Substitutions in a minibinder against valine--tRNA ligase

The target was valine--tRNA ligase from Enterobacteriaceae.

Target sequence: MELLLRGCSADAERRVNENRGFLQTLARLESITVLPADDKGPVSVTKIIDGAELLIPMAGLINKEDELARLAKEVAKIEGEISRIENKLANEGFVGRAPEAVIAKEREKLEGYAEAKAKLIEQQAVIAAL

Starting binder: SELKKRIEIAIFAIEYLFVYQEIEKNPEALREFNEIKRKVLRGEIKSFEELHKLMEKVFEKVKKSR

Co-folded model of the target and the binder:
Amino acid sequence: MELLLRGCSADAERRVNENRGFLQTLARLESITVLPADDKGPVSVTKIIDGAELLIPMAGLINKEDELARLAKEVAKIEGEISRIENKLANEGFVGRAPEAVIAKEREKLEGYAEAKAKLIEQQAVIAAL
Amino acid sequence: SELKKRIEIAIFAIEYLFVYQEIEKNPEALREFNEIKRKVLRGEIKSFEELHKLMEKVFEKVKKSR
């Protein structure tokens, strides 16, 4: 895990340098980097601590490939369920003989799965942009 | 989760650096802090909660001596 500090005073930077080994051991950090106050830095989890900004790059916190693979599996599962319901509702024998309440229940499931799929696609876009 | 825990520890470590400037001014507090540092580097502190208690004790000495 990498850690970035933005907006440190010279004295705060001295304290980081004097305690670098302790800090890296304690928090299992690969690096601690002091950024200029105007450096945009990578997309990060941020916190303000005593007037300085602590940044932990999101790319180092998430295994992007594993998370995208997990989301793809979830989308594929939901697409399979959507297909099953769509095929059932397209079957004239089923639609013609099933009670209206049963058909309505299937349509409700389809709506739920479509909403769940949309949320997963939004998550994929967020993770992909990291 | 493990990720949330790692972030919390990193925040704690950096927060204590801002207190450290006051620890440096207090020889007793600095001595105790250096002992805690040695324990951390040697792997003798078993949990973050144990570390937090030790560091809080040092911090209270600094506050009382102000």
């Amino acid at each position: 895990m990498e850690l970035l500090l933005r907006g440190c005073s010279a004295d705060a930077e001295r304290r980081v340098n004097e305690n670098r080994g302790f800090l890296q051991t304690l928090a299992r950090l690969e690096s601690i980097t002091v950024l200029p106050a105007d450096d945009k830095g990578p997309v990060s989890v941020t916190k303000i601590i005593d007037g300085a900004e602590l940044l932990i790059p999101m790319a180092g916190l998430i295994n992007k490939e594993d998370e995208l693979a997990r989301l793809a599996k979830e989308v594929a599962k939901i697409e399979g369920e959507i297909s099953r319901i769509e095929n059932k509702l397209a079957n004239e024998g089923f639609v013609g003989r099933a009670p209206e309440a049963v058909i309505a229940k299937e349509r409700e499931k389809l709506e739920g799965y479509a909403e769940a799929k949309a949320k997963l696609i939004e998550q994929q876009a967020v993770i992909a942009a990291l | 989760s493990e990720l949330k825990k790692r972030i919390e520890i990193a925040i704690f470590a950096i927060e204590y650096l801002f207190v450290y400037q006051e620890i440096e001014k207090n020889p007793e507090a600095l001595r105790e802090f250096n002992e805690i540092k040695r324990k951390v580097l040697r792997g003798e502190i078993k949990s973050f909660e144990e570390l937090h208690k030790l560091m809080e004790k040092v911090f209270e000495k600094v506050k009382k001596s102000r």

All structures and binding outcomes here were computed, with no affinity measurements behind them.

Y16L, in the binder's first helix, was predicted to be strongly favorable for binding. Tyr16 had made no consistent contact with the target, whereas the leucine packed against target Phe22. A smaller, fully nonpolar side chain probably fitted better beside that ring. This variant became the running best.

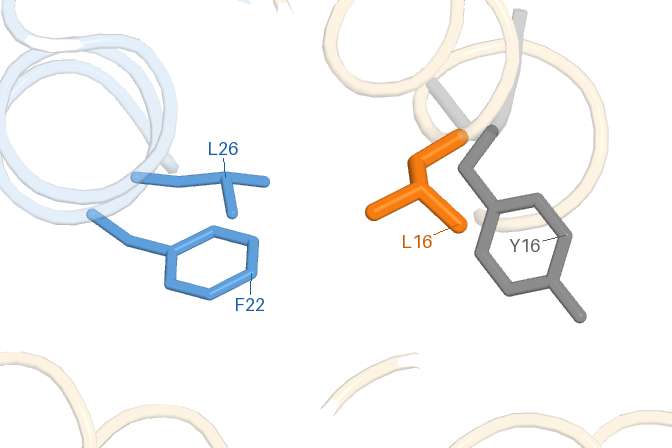
Y16L is shown with the old side chain in gray, the new one in orange, and target Phe22 and Leu26 in blue. Throughout, dashed lines are the polar contacts of just the one model drawn; the description keeps to bonds found in a majority of the models.

When I14L in the first helix and F48Y in the third were introduced, predicted binding weakened greatly, and neither was kept. Leu14 reached the same target residues as the isoleucine (Leu3, Leu5, Ile49 and Leu54), while Tyr48 lost the phenylalanine's faint contact with target Leu26. These small differences did not explain the loss or show which substitution caused it.

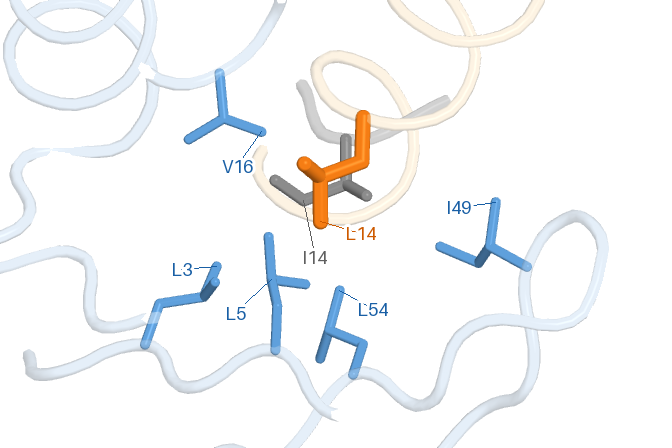
I14L is shown among target Leu3, Leu5, Val16, Ile49 and Leu54.

Compared with the running best, V19N produced much looser predicted binding and was dropped. Neither side chain engaged the target steadily. Asparagine is polar and a poor helix former, so it may have unsettled the binder's first helix.

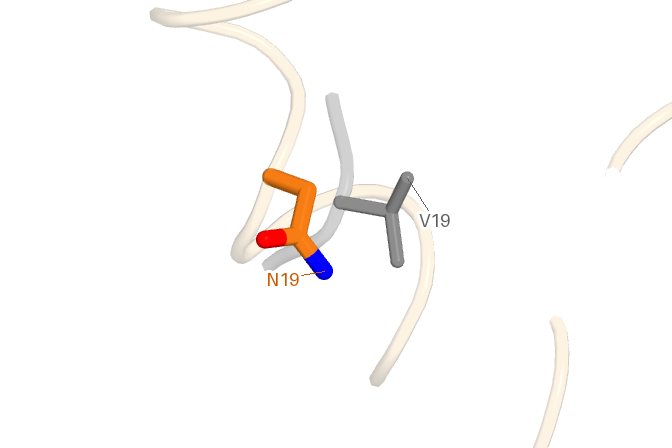
V19N is shown with no target residue close enough to draw.

I14A with Q21D, both in the first helix, was computed to be unfavorable and was discarded. Ala14 only grazed target Leu5, Ile49 and Leu54, where isoleucine had packed. Asp21 replaced the glutamine's packing against target Arg15 with a salt bridge, but lay near the like charge of target Asp11. Lost hydrophobic contact, repulsion or both could have been responsible.

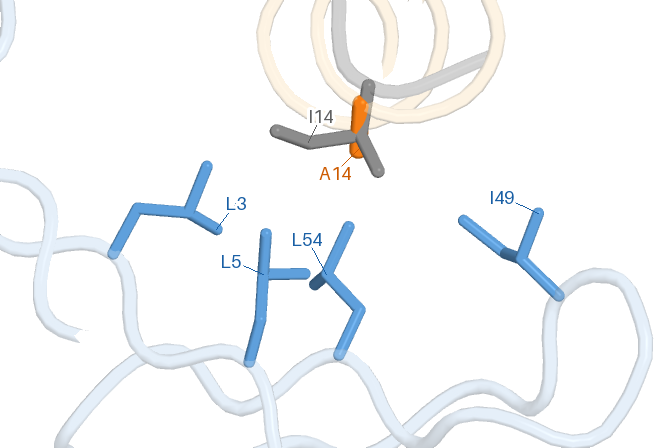
I14A is shown facing target Leu3, Leu5, Ile49 and Leu54.

With L17E in the first helix and F33Y in the second, modelled binding weakened sharply, and the running best stood. Binder Leu17 had rested against target Arg15, Val16 and Leu23, and binder Phe33 against target Phe22. The variant could not be placed reliably, leaving its new contacts unknown. Burying a charge at position 17 was a plausible cost, though the two substitutions were not separated.

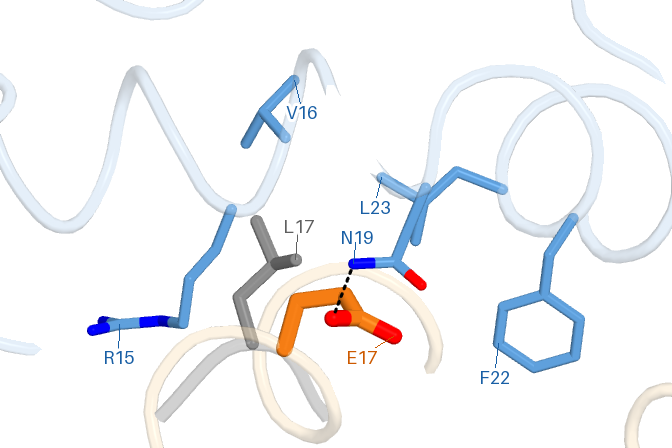
L17E is shown with target Arg15, Val16, Asn19, Phe22 and Leu23.

F33R and L41Y, in the second helix, gave far looser predicted binding than the running best and were set aside. Arg33 gave up the phenylalanine's contact with target Phe22. Tyr41 kept the leucine's contacts with target Gly21 and Phe22 and added a hydrogen bond to the latter's backbone. Lost aromatic packing may have outweighed that bond, but the bulkier tyrosine could also have hurt.

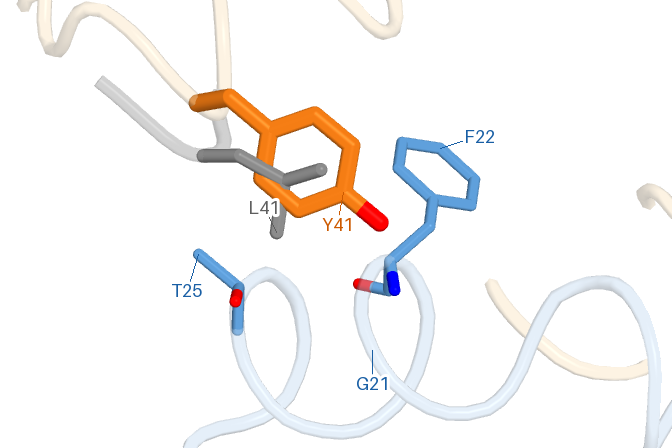
L41Y is shown beside target Gly21, Phe22 and Thr25.

I23L, in the first helix, was predicted to be unfavorable and was not retained. Neither isomer made a lasting target contact, so the position's contacts offered no explanation.

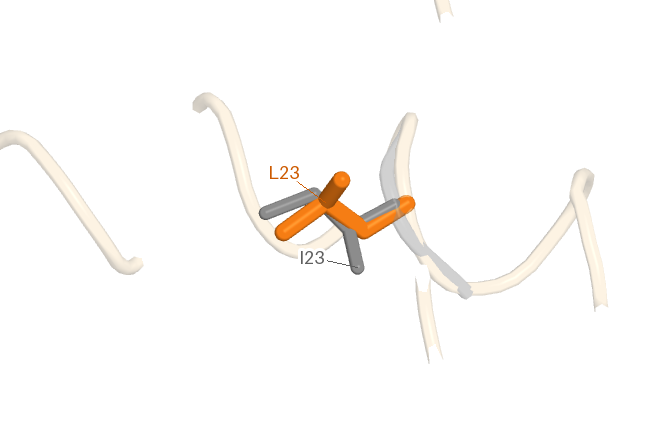
I23L is shown with no target residue in drawing range.

When I11A was introduced into the first helix, computed binding fell steeply, so Ile11 stayed. Both side chains touched target Lys47, but alanine presumably covered less of the lysine's hydrocarbon stem.

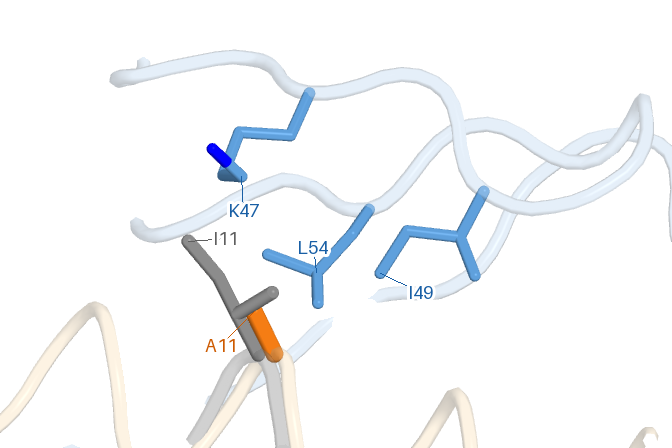
I11A is shown near target Lys47, Ile49 and Leu54.

A10L with F48Y produced tighter predicted binding than the running best. In the first helix, Ala10 had only brushed the target, whereas leucine packed against target Leu3, Ala27 and Leu29, apparently filling spare hydrophobic space. Tyr48 traded a marginal contact with target Leu26 for a hydrogen bond to target Arg28, and binder Arg6 gained one to the backbone of target Ala27. Neither substitution was tested alone, so neither could take sole credit. Both joined Y16L in the running best.

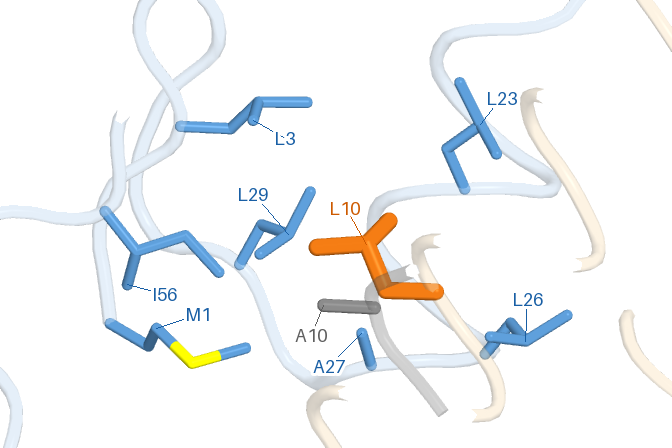
A10L is shown amid target residues including Leu3, Ala27, Leu29 and Ile56.

F18K with Q21K, in the first helix, was predicted to be highly unfavorable and was rejected. Binder Phe18 had covered target Ala12, Ile49 and Ala52, but Lys18 lay against target Asp50 instead. Gln21 had skimmed target Asp11 and Arg15, whereas Lys21 brought a positive charge up against that arginine. Both lost nonpolar packing and repulsion may have contributed.

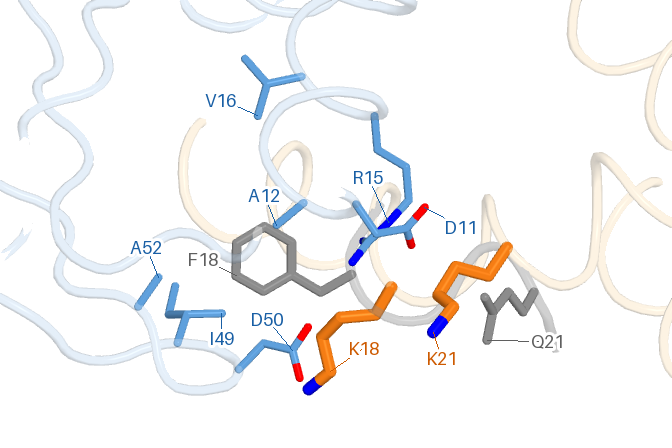
F18K and Q21K are shown with target residues including Ala12, Arg15, Ile49 and Asp50.

When I23L was introduced into the updated running best, predicted binding again weakened, and Ile23 was kept. The position still had no steady target contact with either side chain. The repeated result suggested an indirect effect, perhaps through the binder's own packing.

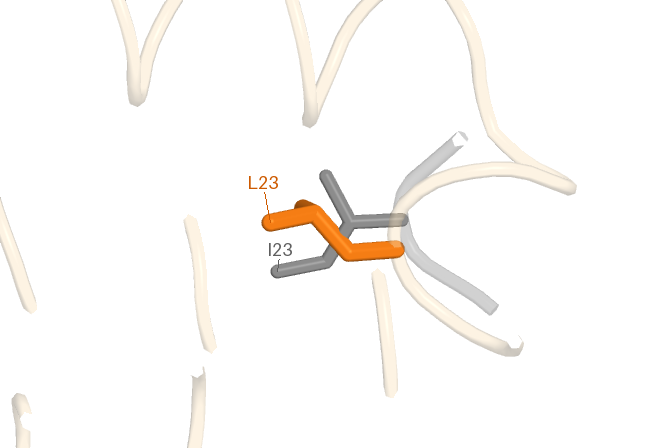
I23L is shown again with no target residue near enough to appear.

I9A, in the first helix, gave tighter modelled binding than the running best and was carried forward. Ile9 had packed against target Leu26, which alanine scarcely reached. Binder Tyr48, however, now packed on that leucine and hydrogen-bonded to its backbone. Trimming one side chain seemed to have made room for another.

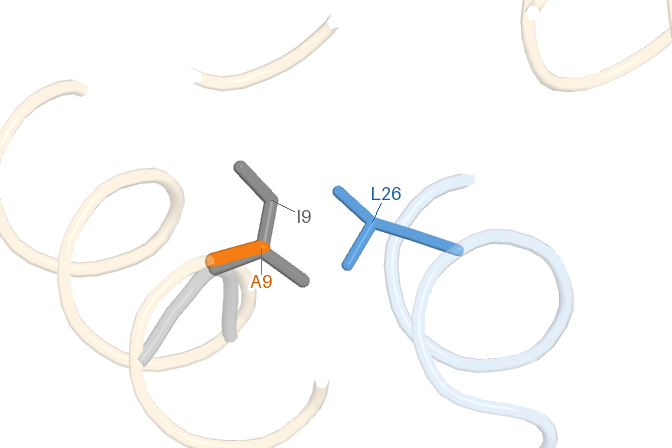
I9A is shown next to target Leu26.

K61L, in the third helix, was computed to be very unfavorable and was dropped. Neither residue held a target contact, although contacts shifted elsewhere, with binder Ile7 losing target Leu61 and binder Tyr20 losing target Arg15. The effect was probably indirect, and its cause remained unclear.

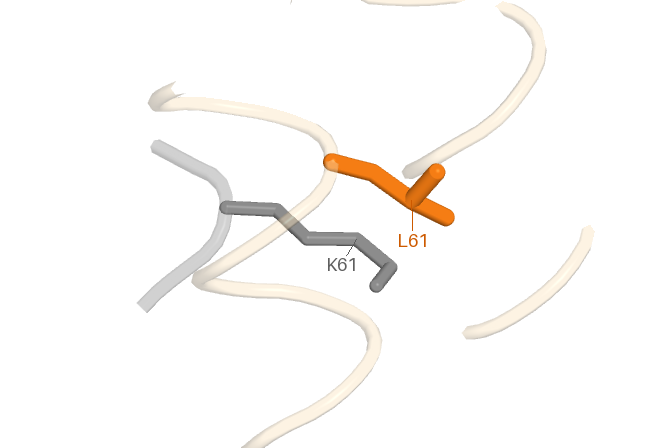
K61L is shown with the old binder laid onto the new pose and no target residue close enough to draw.

With I11V introduced, predicted binding stayed about the same, and the running best kept Ile11. Valine preserved the packing against target Lys47. Given the earlier loss with alanine, the position appeared to need some bulk but could spare one methyl group.

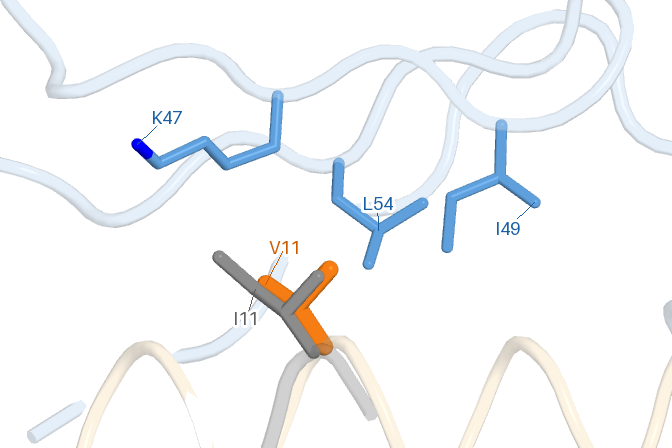
I11V is shown near target Lys47, Ile49 and Leu54.

K53R, in the third helix, produced predicted binding roughly equivalent to that of the running best and was not adopted. It conserved the positive charge at a position where neither side chain steadily met the target.

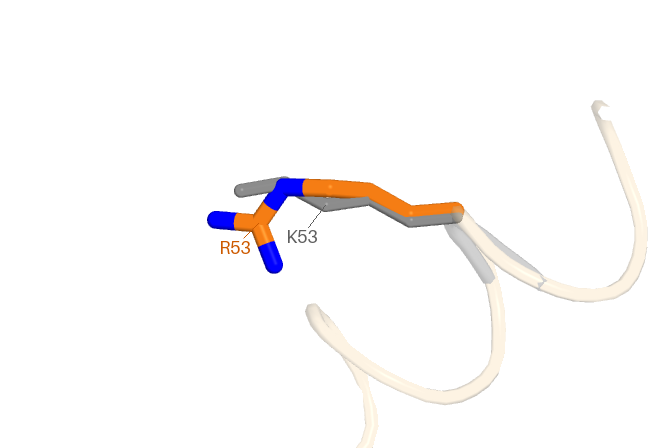
K53R is shown without target residues, none being close enough.

L17F was predicted to be strongly unfavorable and was discarded. Phe17 kept the leucine's contacts with target Asn19 and Leu23, reached target Phe22, and hydrogen-bonded through its own backbone to target Arg15. Meanwhile, binder Tyr48 lost its packing on target Leu26. The local gains did not explain the outcome, though the larger ring may have disturbed the overall fit.

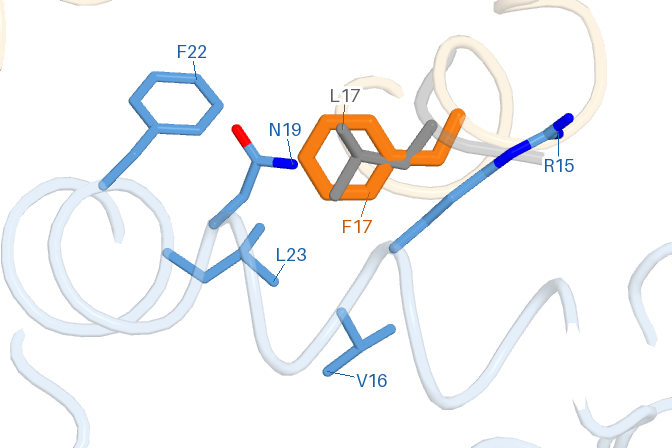
L17F is shown among target Arg15, Val16, Asn19, Phe22 and Leu23.

When L17D was introduced, predicted binding weakened greatly, so Leu17 remained. The leucine had packed against target Asn19 and Leu23, whereas the aspartate variant yielded no trustworthy placement. As with glutamate earlier, a carboxylate probably suited this partly hydrophobic site poorly.

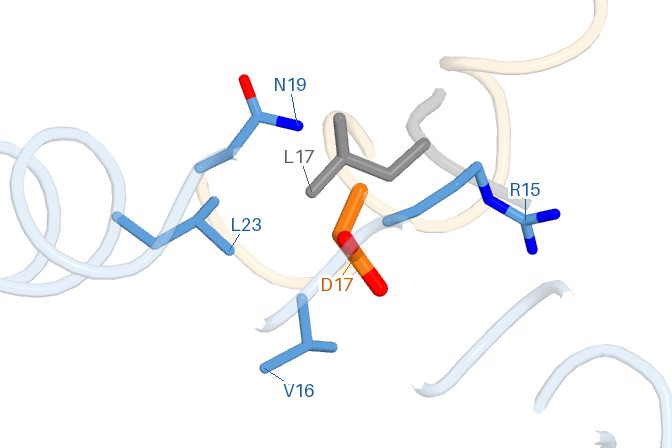
L17D is shown with target Arg15, Val16, Asn19 and Leu23.

The best design overall carried I9A, A10L, Y16L and F48Y, and was predicted to bind far better than the starting binder, with a confidently modelled interface.

Final binder: SELKKRIEALIFAIELLFVYQEIEKNPEALREFNEIKRKVLRGEIKSYEELHKLMEKVFEKVKKSR

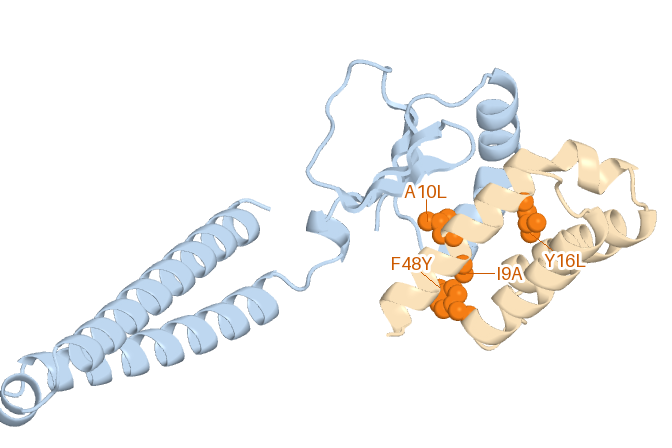
The final complex is shown with the target in pale blue, the binder in pale orange, and the side chains from I9A, A10L, Y16L and F48Y as orange spheres.

The predictions favored a largely hydrophobic face on the binder's first helix, with each side chain sized to its site. Binder Leu10 met target Leu3, Ala27 and Leu29, binder Ile14 and Phe18 gathered around target Ile49, and binder Leu17 lay against target Asn19 and Leu23. Position 11 accepted isoleucine or valine. Leucine was preferred to tyrosine at 16, although its contact with target Phe22 did not persist in the final model, and alanine was preferred to isoleucine at 9 with Tyr48 present.

From the other helices, binder Val40, Leu41 and Leu51 covered the patch around target Phe22 and Leu26. Hydrogen bonds ran from binder Arg6 and Tyr48 to the target's Leu26 to Arg28 stretch, and from binder Lys37 to target Asn19.

The predictions disfavored an acidic residue or phenylalanine at binder position 17 and alanine at 11. On the less direct evidence of paired substitutions, they also disfavored replacing binder Ile14 or exchanging binder Phe18 or Phe33 for a charged residue. They favored keeping binder Val19, Ile23 and Lys61 over the replacements tried, even though none made steady contact with the target.